Client: Two chains to start from. The target is a CheW-like domain-containing protein from Myxococcia, possibly one domain of a longer chain.
Target sequence: MTDSGSSEARPEDRVLIFRLGGGRFGIRLTEVGEVLRLDQPPVAVPGSPAWLAGILNHHGRVVPVLRLDGVLGVAPSTGEQAIHIDLAGEPAALLVDGVDCLECVRPEGPNSQGRQRAWHGDRLLELLTVHELLRAAGV
The binder is a nanobody, numbered sequentially along the chain shown.
Starting binder sequence: QVQLVESGGALVQPGGSLRLSCAASGFSISNAGVRWYRQAPGKEREWVAGMDASGSSTSYEDSVKGRFTISRDDARNTVYLQMNSLKPEDTAVYYCNVFGRREYWGQGTQVTVSS

Computed backbone of the complex, before any changes:
Amino acid sequence: MTDSGSSEARPEDRVLIFRLGGGRFGIRLTEVGEVLRLDQPPVAVPGSPAWLAGILNHHGRVVPVLRLDGVLGVAPSTGEQAIHIDLAGEPAALLVDGVDCLECVRPEGPNSQGRQRAWHGDRLLELLTVHELLRAAGV
Amino acid sequence: QVQLVESGGALVQPGGSLRLSCAASGFSISNAGVRWYRQAPGKEREWVAGMDASGSSTSYEDSVKGRFTISRDDARNTVYLQMNSLKPEDTAVYYCNVFGRREYWGQGTQVTVSS
Repeated sequence: MTDSGSSEARPEDRVLIFRLGGGRFGIRLTEVGEVLRLDQPPVAVPGSPAWLAGILNHHGRVVPVLRLDGVLGVAPSTGEQAIHIDLAGEPAALLVDGVDCLECVRPEGPNSQGRQRAWHGDRLLELLTVHELLRAAGV
Repeated sequence: QVQLVESGGALVQPGGSLRLSCAASGFSISNAGVRWYRQAPGKEREWVAGMDASGSSTSYEDSVKGRFTISRDDARNTVYLQMNSLKPEDTAVYYCNVFGRREYWGQGTQVTVSS
């Protein structure tokens, strides 16, 4: 039995693990609603920021659909799924290539360049905070 | 005027090296994701390498891993691609892409790897 009290992760560190641009990422469950399948591409908004893929009508509400592949520099997203998220109290959807699972993770701390990371079992994955990524990109 | 300009493409022999540059003017690459793409004759443009907006992580297409290195110099407002151990299949026009509030593309620079 190892000393589990020094860095032990607990249910508040639950994440949704998803794929984007050939990578696997986690987003904290407190930011996540439901996973959506997109029947049609989001409606483009002329003149909008590049991270806005478009808008969609979700149960009578207009919801912005965000694309983070370019902000992360990864391969372009080709997925038909989105994760409904709470973006600082406002609904939004994050365009992803796929969703793997809801898991508990144990934080490892940032890498040498500041990216937050966590353990899912014996695998290390990157954690994303969507509003911080957009703020860093000048939103 | 806003523009993104690649340079450094050349004819090189297999096993050689090149460094591509991508200079931005009229906007800052700070806080933007950066990518390199390439398009070989008769093929679709493909993503090659990228770096996130913060510079905290990089990613590469499998066929170039360990041979190509993306970097950025925010003070010079420039993105780089160091290409080592070049192969004939690396022959392509290379395009720089900057993804921030707006998405910018360069005009491309030709790399030819041939004996």
Where does it sit?

Consultant: On the target's helix Asp69-Leu72 and the loop after it, the strand around Arg115, the C-terminal helix near Ala136, and the loop around Ala50. The binder's Arg35 pairs with target Asp69, its Asp52 with target Arg115, and its Phe99 lies against Ala50, Trp51 and Val71. Both the complexes and the verdicts on binding here are computed, not measured.

Client: The first candidate is Gly55Lys/Gly100Leu/Glu103Lys. Gly55, in CDR2, grazes target Gln113; Gly100 and Glu103, in CDR3, lightly touch Ala50, and Gly100 also Trp51. What happens?

Consultant: It is strongly disfavored by the calculation, so the starting design remains the incumbent. The model gives no reliable placement, so new contacts can't be read. Two added lysines near a site containing Arg67 and Arg115 may bring repulsion, but the three edits can't be separated.

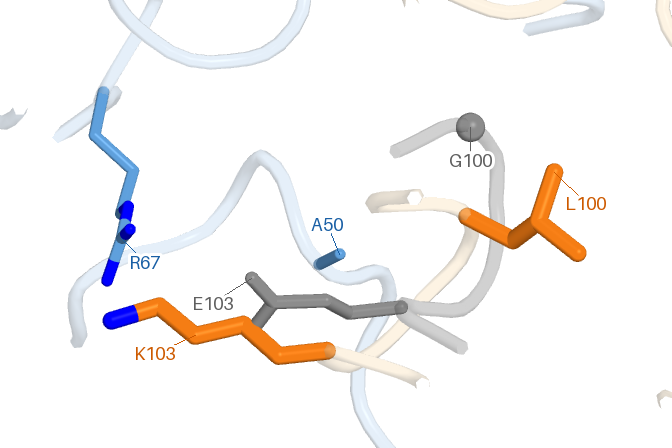
Glu103Lys and Gly100Leu laid onto the earlier design's pose, near target Ala50 and Arg67, with old side chains gray, new ones orange and target residues blue. These views use one predicted model apiece and draw its polar contacts as dashes; only those that persist from model to model count as bonds in the text.

Client: Next, Val34Pro/Asp52Gln/Gly55Val. Val34, in CDR1, brushes Gly70 and Gly73. Asp52, in CDR2, pairs backbone to backbone with Leu72, touches its side chain and forms a salt bridge with Arg115. Gly55 again only grazes Gln113.

Consultant: The set is predicted to be highly damaging, and the incumbent stays. Again the pose is too uncertain to interpret. One likely contributor is that glutamine has no charge to offer Arg115, though the proline or valine could matter as much.

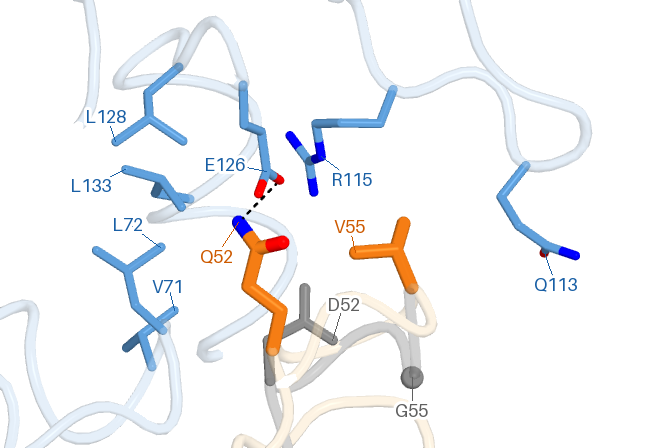
Asp52Gln and Gly55Val, shown with target residues including Leu72, Gln113 and Arg115.

Client: Now Asn31Trp/Arg35Ser/Ser56His. Asn31, in CDR1, rests on Ala136 and Ala137. Arg35, also in CDR1, has a salt bridge with Asp69, hydrogen bonds to the backbone of Asp69 and Val74, and contact with Gly73, despite nearby Arg67. Ser56, in CDR2, touches Gln113 and hydrogen-bonds Arg115.

Consultant: Disfavored by the calculation; the incumbent is unchanged. Ser35 merely grazes Gly73, while Trp31 and His56 make only light contacts. The binder's backbone pairing with Val71 and Leu72 also disappears. Serine can't replace arginine's charge opposite Asp69, which probably hurts, although the edits came together.

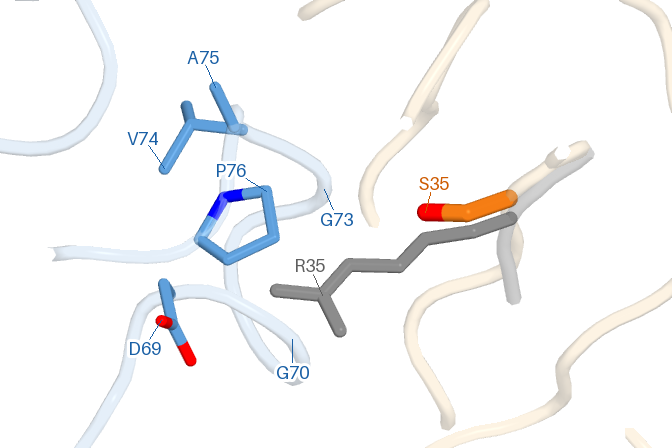
Arg35Ser, shown with target residues including Asp69, Gly73 and Val74.

Client: A single edit, Ser59Tyr. Ser59, in CDR2, just brushes Gly73 and Val74.

Consultant: It is predicted to be advantageous, and this candidate becomes the incumbent. Tyr59 covers Phe25, Leu72 and Val74 and hydrogen-bonds Glu126. A plausible reason is that tyrosine suits a mixed patch: its ring meets greasy side chains while its hydroxyl serves a polar one.

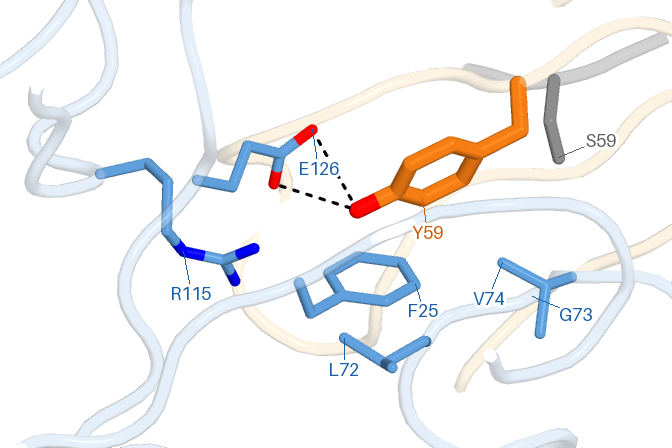
Ser59Tyr, shown with target residues including Phe25, Val74 and Glu126.

Client: On that incumbent, Phe99Lys. Phe99, in CDR3, lies against Ala50, Trp51, Arg67, Gly70 and Val71.

Consultant: The calculation scarcely separates the two: the edit is tolerated, but not carried forward. Lys99 keeps Ala50 and Gly70 and gives up the rest. Its long hydrocarbon stretch may stand in for part of the ring.

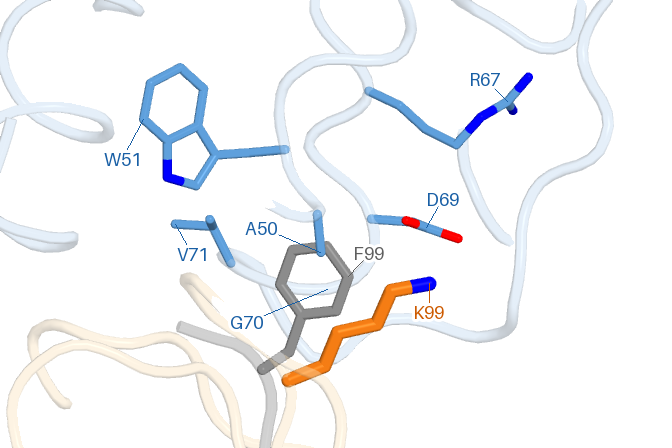
Phe99Lys, shown with target residues including Ala50, Trp51 and Gly70.

Client: Val34Leu/Arg35Tyr/Ser56Asp? Val34 grazes Gly73, and Arg35 holds Asp69 and Val74 as before. Ser56 now hydrogen-bonds the backbone of Gln113 with its side chain and Asn111 through its own backbone, and it touches Arg115.

Consultant: Strongly disfavored by the calculation, so the Tyr59 design stays the incumbent. No trustworthy pose emerges. Tyrosine can't supply the positive charge that faces Asp69, which may explain much of the loss, but the bundle doesn't prove it.

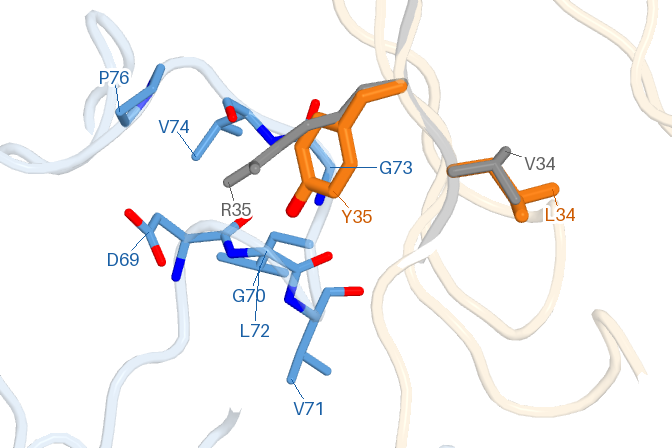
Arg35Tyr and Val34Leu laid onto the earlier design's pose, near target residues including Asp69, Gly73 and Val74.

Client: Then Ala53Val/Arg101Tyr. Ala53, in CDR2, pairs through its backbone with Val71 and touches Ala137. Arg101, in CDR3, pairs through its backbone with Ala50 and touches Pro49.

Consultant: The pair is favored by the calculation and becomes the incumbent. Val53 keeps the backbone pairing and now reaches Val71, Ala136 and Ala137; Tyr101 makes the same contacts as Arg101. The extra greasy surface of valine is the likelier source of the gain, though the edits weren't tested apart.

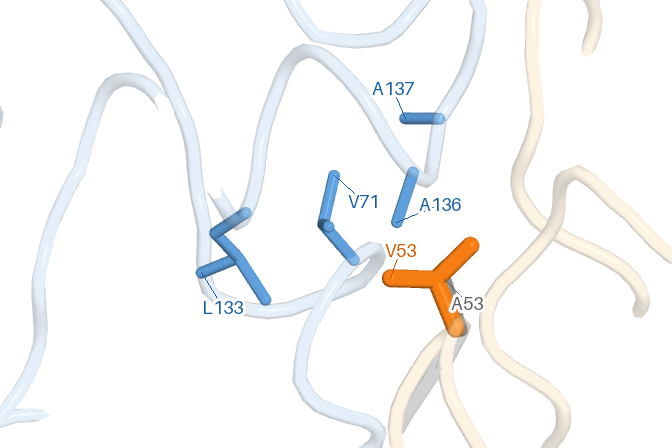
Ala53Val, shown with target Val71, Leu133, Ala136 and Ala137.

Client: Phe99Met/Tyr101Phe, on that design. Phe99 still covers Ala50, Trp51, Arg67, Gly70 and Val71; Tyr101 has Pro49 and the backbone pairing with Ala50.

Consultant: Predicted to be tolerated, with no real change, so the incumbent stays. Met99 retains Ala50 and Gly70, and Phe101 retains everything Tyr101 had. Both replacements are still greasy, which fits the flat result.

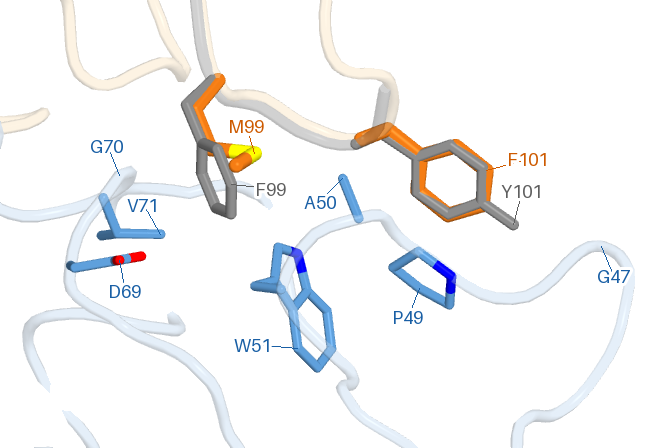
Phe99Met and Tyr101Phe, shown with target residues including Pro49, Ala50 and Gly70.

Client: What about Ser57Leu/Phe99Thr/Gly100Trp? Ser57, in CDR2, hydrogen-bonds Arg115 and Glu126. Phe99 is as before, and Gly100 lightly touches Ala50 and Trp51.

Consultant: It is predicted to be damaging, and the incumbent holds. Trp100 gains plenty, including Trp51, Val71, Ala137 and Val139. But Thr99 only grazes Ala50 and Gly70, Leu57 keeps just a greasy contact with Glu126, and Asp52 loses its salt bridge with Arg115. The lost polar pairing may outweigh the tryptophan's new surface.

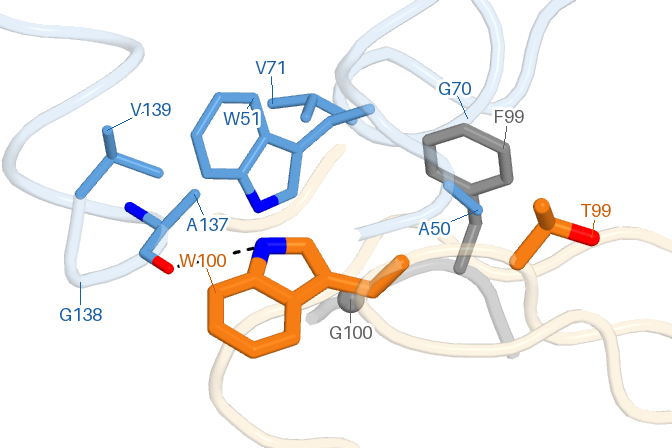
Gly100Trp and Phe99Thr, shown with target residues including Ala50, Trp51 and Ala137.

Client: Val34Leu/Ser54Thr/Ser56Phe next. Val34 brushes Gly70 and Gly73; Ser54, in CDR2, brushes Arg115 and Ala136; Ser56 keeps its hydrogen bonds to Asn111 and Gln113 and its contact with Arg115.

Consultant: Favored by the calculation, and the new incumbent. Phe56 spreads over Ser112, Arg115, Gln116 and Arg117, Thr54 reaches Gln113, and Leu34 still only grazes Gly73. Elsewhere, the binder's Glu103 gains a salt bridge with Arg67. The broad phenylalanine contact is a reasonable explanation, but credit belongs to the set.

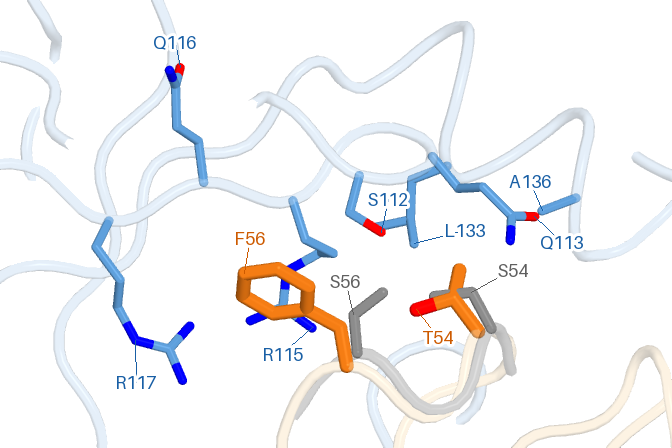
Ser56Phe and Ser54Thr, shown with target residues including Gln113, Arg115 and Arg117.

Client: Tyr101Ser alone. Tyr101 touches Pro49 and pairs through its backbone with Ala50.

Consultant: Tolerated, with about the same prediction, so the incumbent keeps Tyr101. Ser101 loses Pro49 but preserves the backbone pairing, which suggests the side chain contributes little.

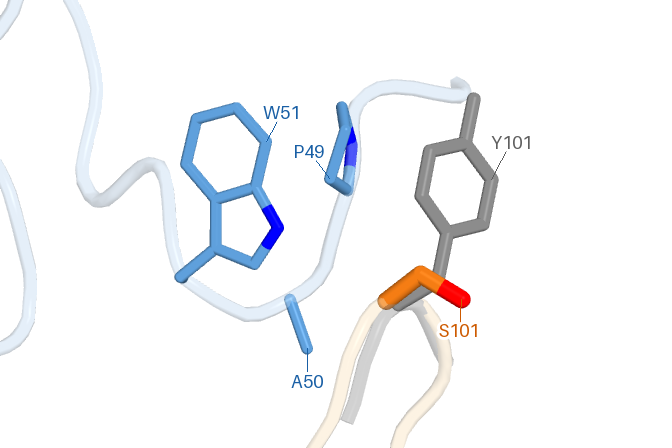
Tyr101Ser, shown with target Pro49, Ala50 and Trp51.

Client: Asp52Phe/Phe99Ile? Asp52 has its backbone pairing and contact with Leu72 and its salt bridge with Arg115; Phe99 covers Ala50, Trp51, Arg67 and Gly70.

Consultant: Strongly disfavored by the calculation; no change of incumbent. Phe52 touches Val71, Leu72 and Arg115, but the salt bridge and backbone pairing are gone, and Ile99 keeps only Gly70. Losing the negative charge opposite Arg115 is a likely factor, not an isolated one.

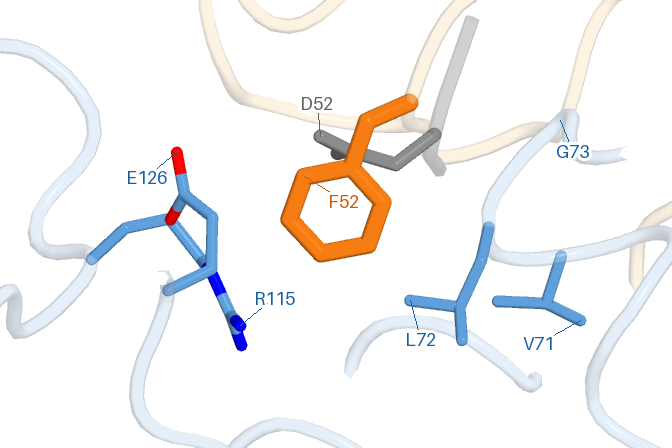
Asp52Phe, shown with target residues including Val71, Leu72 and Arg115.

Client: A gentler swap at that position: Asp52Glu/Tyr59Pro. Asp52 is as just described. Tyr59 touches Phe25, Val74 and Glu126 and hydrogen-bonds Arg115 and Glu126.

Consultant: Still predicted to be damaging, and the incumbent remains. Glu52 keeps the salt bridge but not the backbone pairing with Leu72, while Pro59 touches only Val74. Proline has neither an aromatic ring nor a hydroxyl to replace tyrosine's contacts, though the glutamate may also cost something.

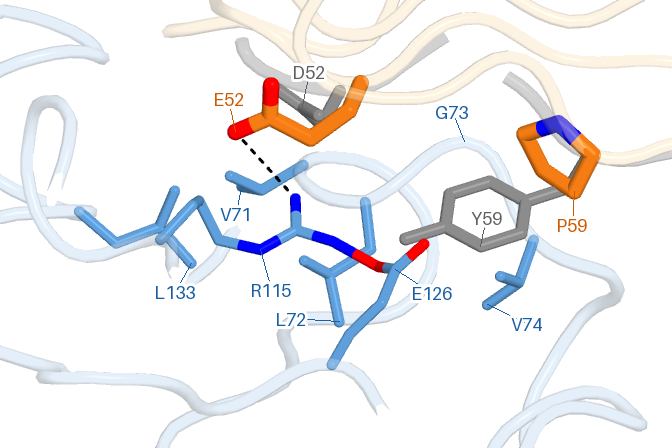
Asp52Glu and Tyr59Pro, shown with target residues including Leu72, Val74, Arg115 and Glu126.

Client: Gly33Thr. Gly33, in CDR1, lightly touches Gly70 and Val71.

Consultant: This single edit is predicted to be severely damaging, so the incumbent stands. Thr33 does hydrogen-bond the backbone of Gly70 and Val71, yet Arg35 loses its salt bridge with Asp69 and its hydrogen bonds there and at Val74. The added bulk probably disturbs the neighboring arginine.

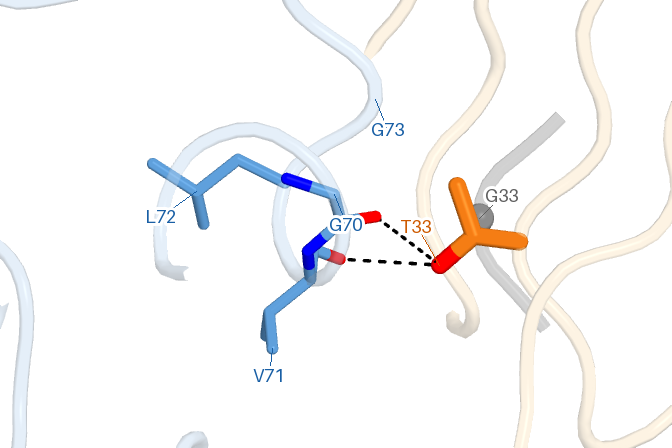
Gly33Thr, shown with target Gly70, Val71, Leu72 and Gly73.

Client: Phe99Asp, with Phe99 against Ala50, Trp51, Arg67 and Gly70?

Consultant: Disfavored by the calculation; Phe99 stays in the incumbent. Asp99 forms a salt bridge with Arg67 but otherwise keeps only Gly70, and Glu103 loses its own bridge to Arg67. A short, charged side chain is likely a poor substitute for greasy contact here.

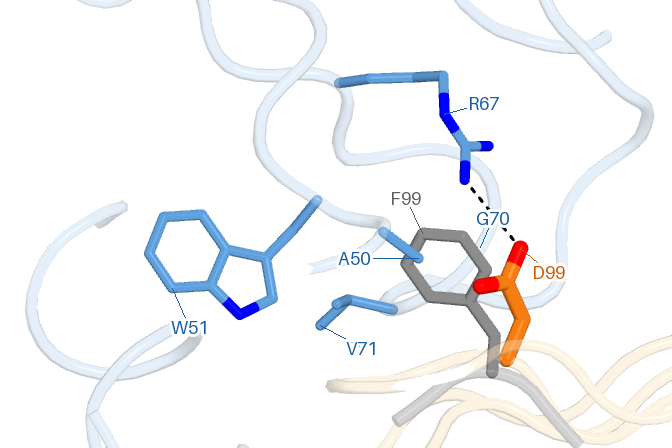
Phe99Asp, shown with target residues including Ala50, Trp51 and Arg67.

Client: Phe56Thr/Tyr59Ser. Phe56 covers Ser112, Arg115, Gln116 and Arg117; Tyr59 has Phe25, Val74, Glu126 and its hydrogen bonds to Arg115 and Glu126.

Consultant: Predicted to be damaging, so both aromatics stay. Thr56 touches Gln113 and hydrogen-bonds Arg115, Ser59 merely brushes Gly73 and Val74, and Arg35 loses its salt bridge with Asp69. Two small polar residues probably can't replace that much aromatic surface.

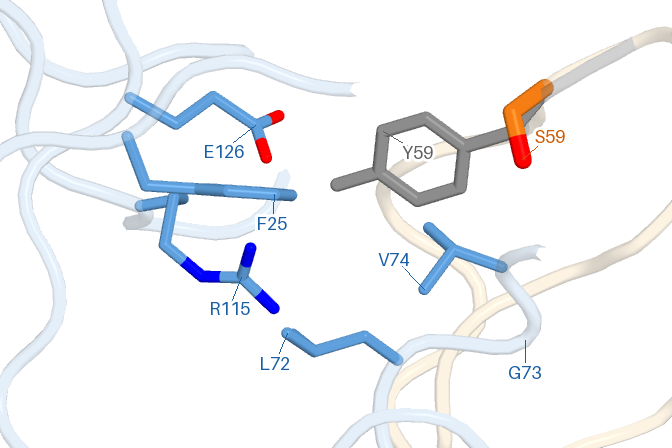
Tyr59Ser, shown with target residues including Phe25, Val74, Arg115 and Glu126.

Client: And Val53Tyr? Val53 pairs through its backbone with Val71 and touches Val71, Ala136 and Ala137.

Consultant: Disfavored by the calculation; the incumbent keeps valine. Tyr53 holds the backbone pairing and reaches Leu133, but it loses Ala137, and Asp52 loses its backbone pairing with Leu72. Tyrosine may simply be too large for this spot.

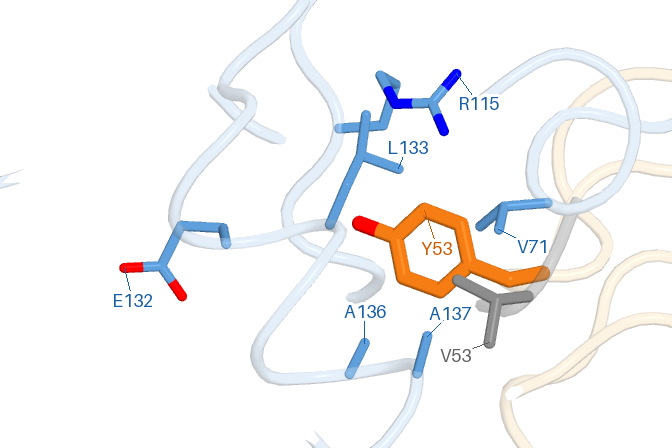
Val53Tyr, shown with target residues including Val71, Leu133, Ala136 and Ala137.

Client: Which design stands at the end, and what does this target want?

Consultant: The best is the incumbent set by Val34Leu/Ser54Thr/Ser56Phe, which also carries Ser59Tyr and Ala53Val/Arg101Tyr. It is predicted to bind far better than the starting design.
Final binder sequence: QVQLVESGGALVQPGGSLRLSCAASGFSISNAGLRWYRQAPGKEREWVAGMDVTGFSTYYEDSVKGRFTISRDDARNTVYLQMNSLKPEDTAVYYCNVFGYREYWGQGTQVTVSS

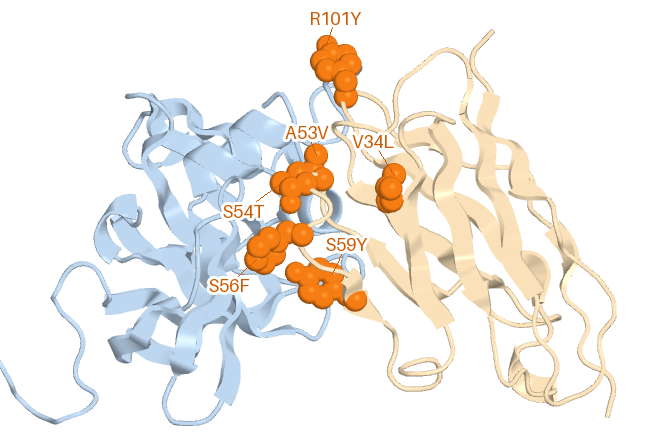
The whole final complex, target pale blue and binder pale orange, with the side chains that differ from the start as orange spheres.

Consultant: The predictions favor charge pairing at two points: arginine at binder position 35 for target Asp69, and aspartate at 52 for Arg115. Every replacement tried at either position is disfavored, though always alongside other edits. Glycine at 33 looks important, since threonine alone is strongly disfavored.

Around these, CDR2 wants fitted surface. Tyrosine at 59 has the clearest support, having been tested alone, for a patch that mixes greasy Phe25 and Val74 with polar Glu126. Phenylalanine at 56 suits the strand from Arg115 to Arg117, with less certainty. A mid-sized greasy valine at 53 suits Val71 and the alanines; tyrosine there is too much.

In CDR3, position 99 accepts phenylalanine, lysine or methionine, all of which keep Ala50 and Gly70, but aspartate is disfavored. Position 101 is permissive as long as its backbone pairs with Ala50. What to avoid is trading away the charge pairs for new surface, or adding bulk beside Arg35. The effects of changing Gly55 or Gly100 remain unresolved, because neither was tested alone.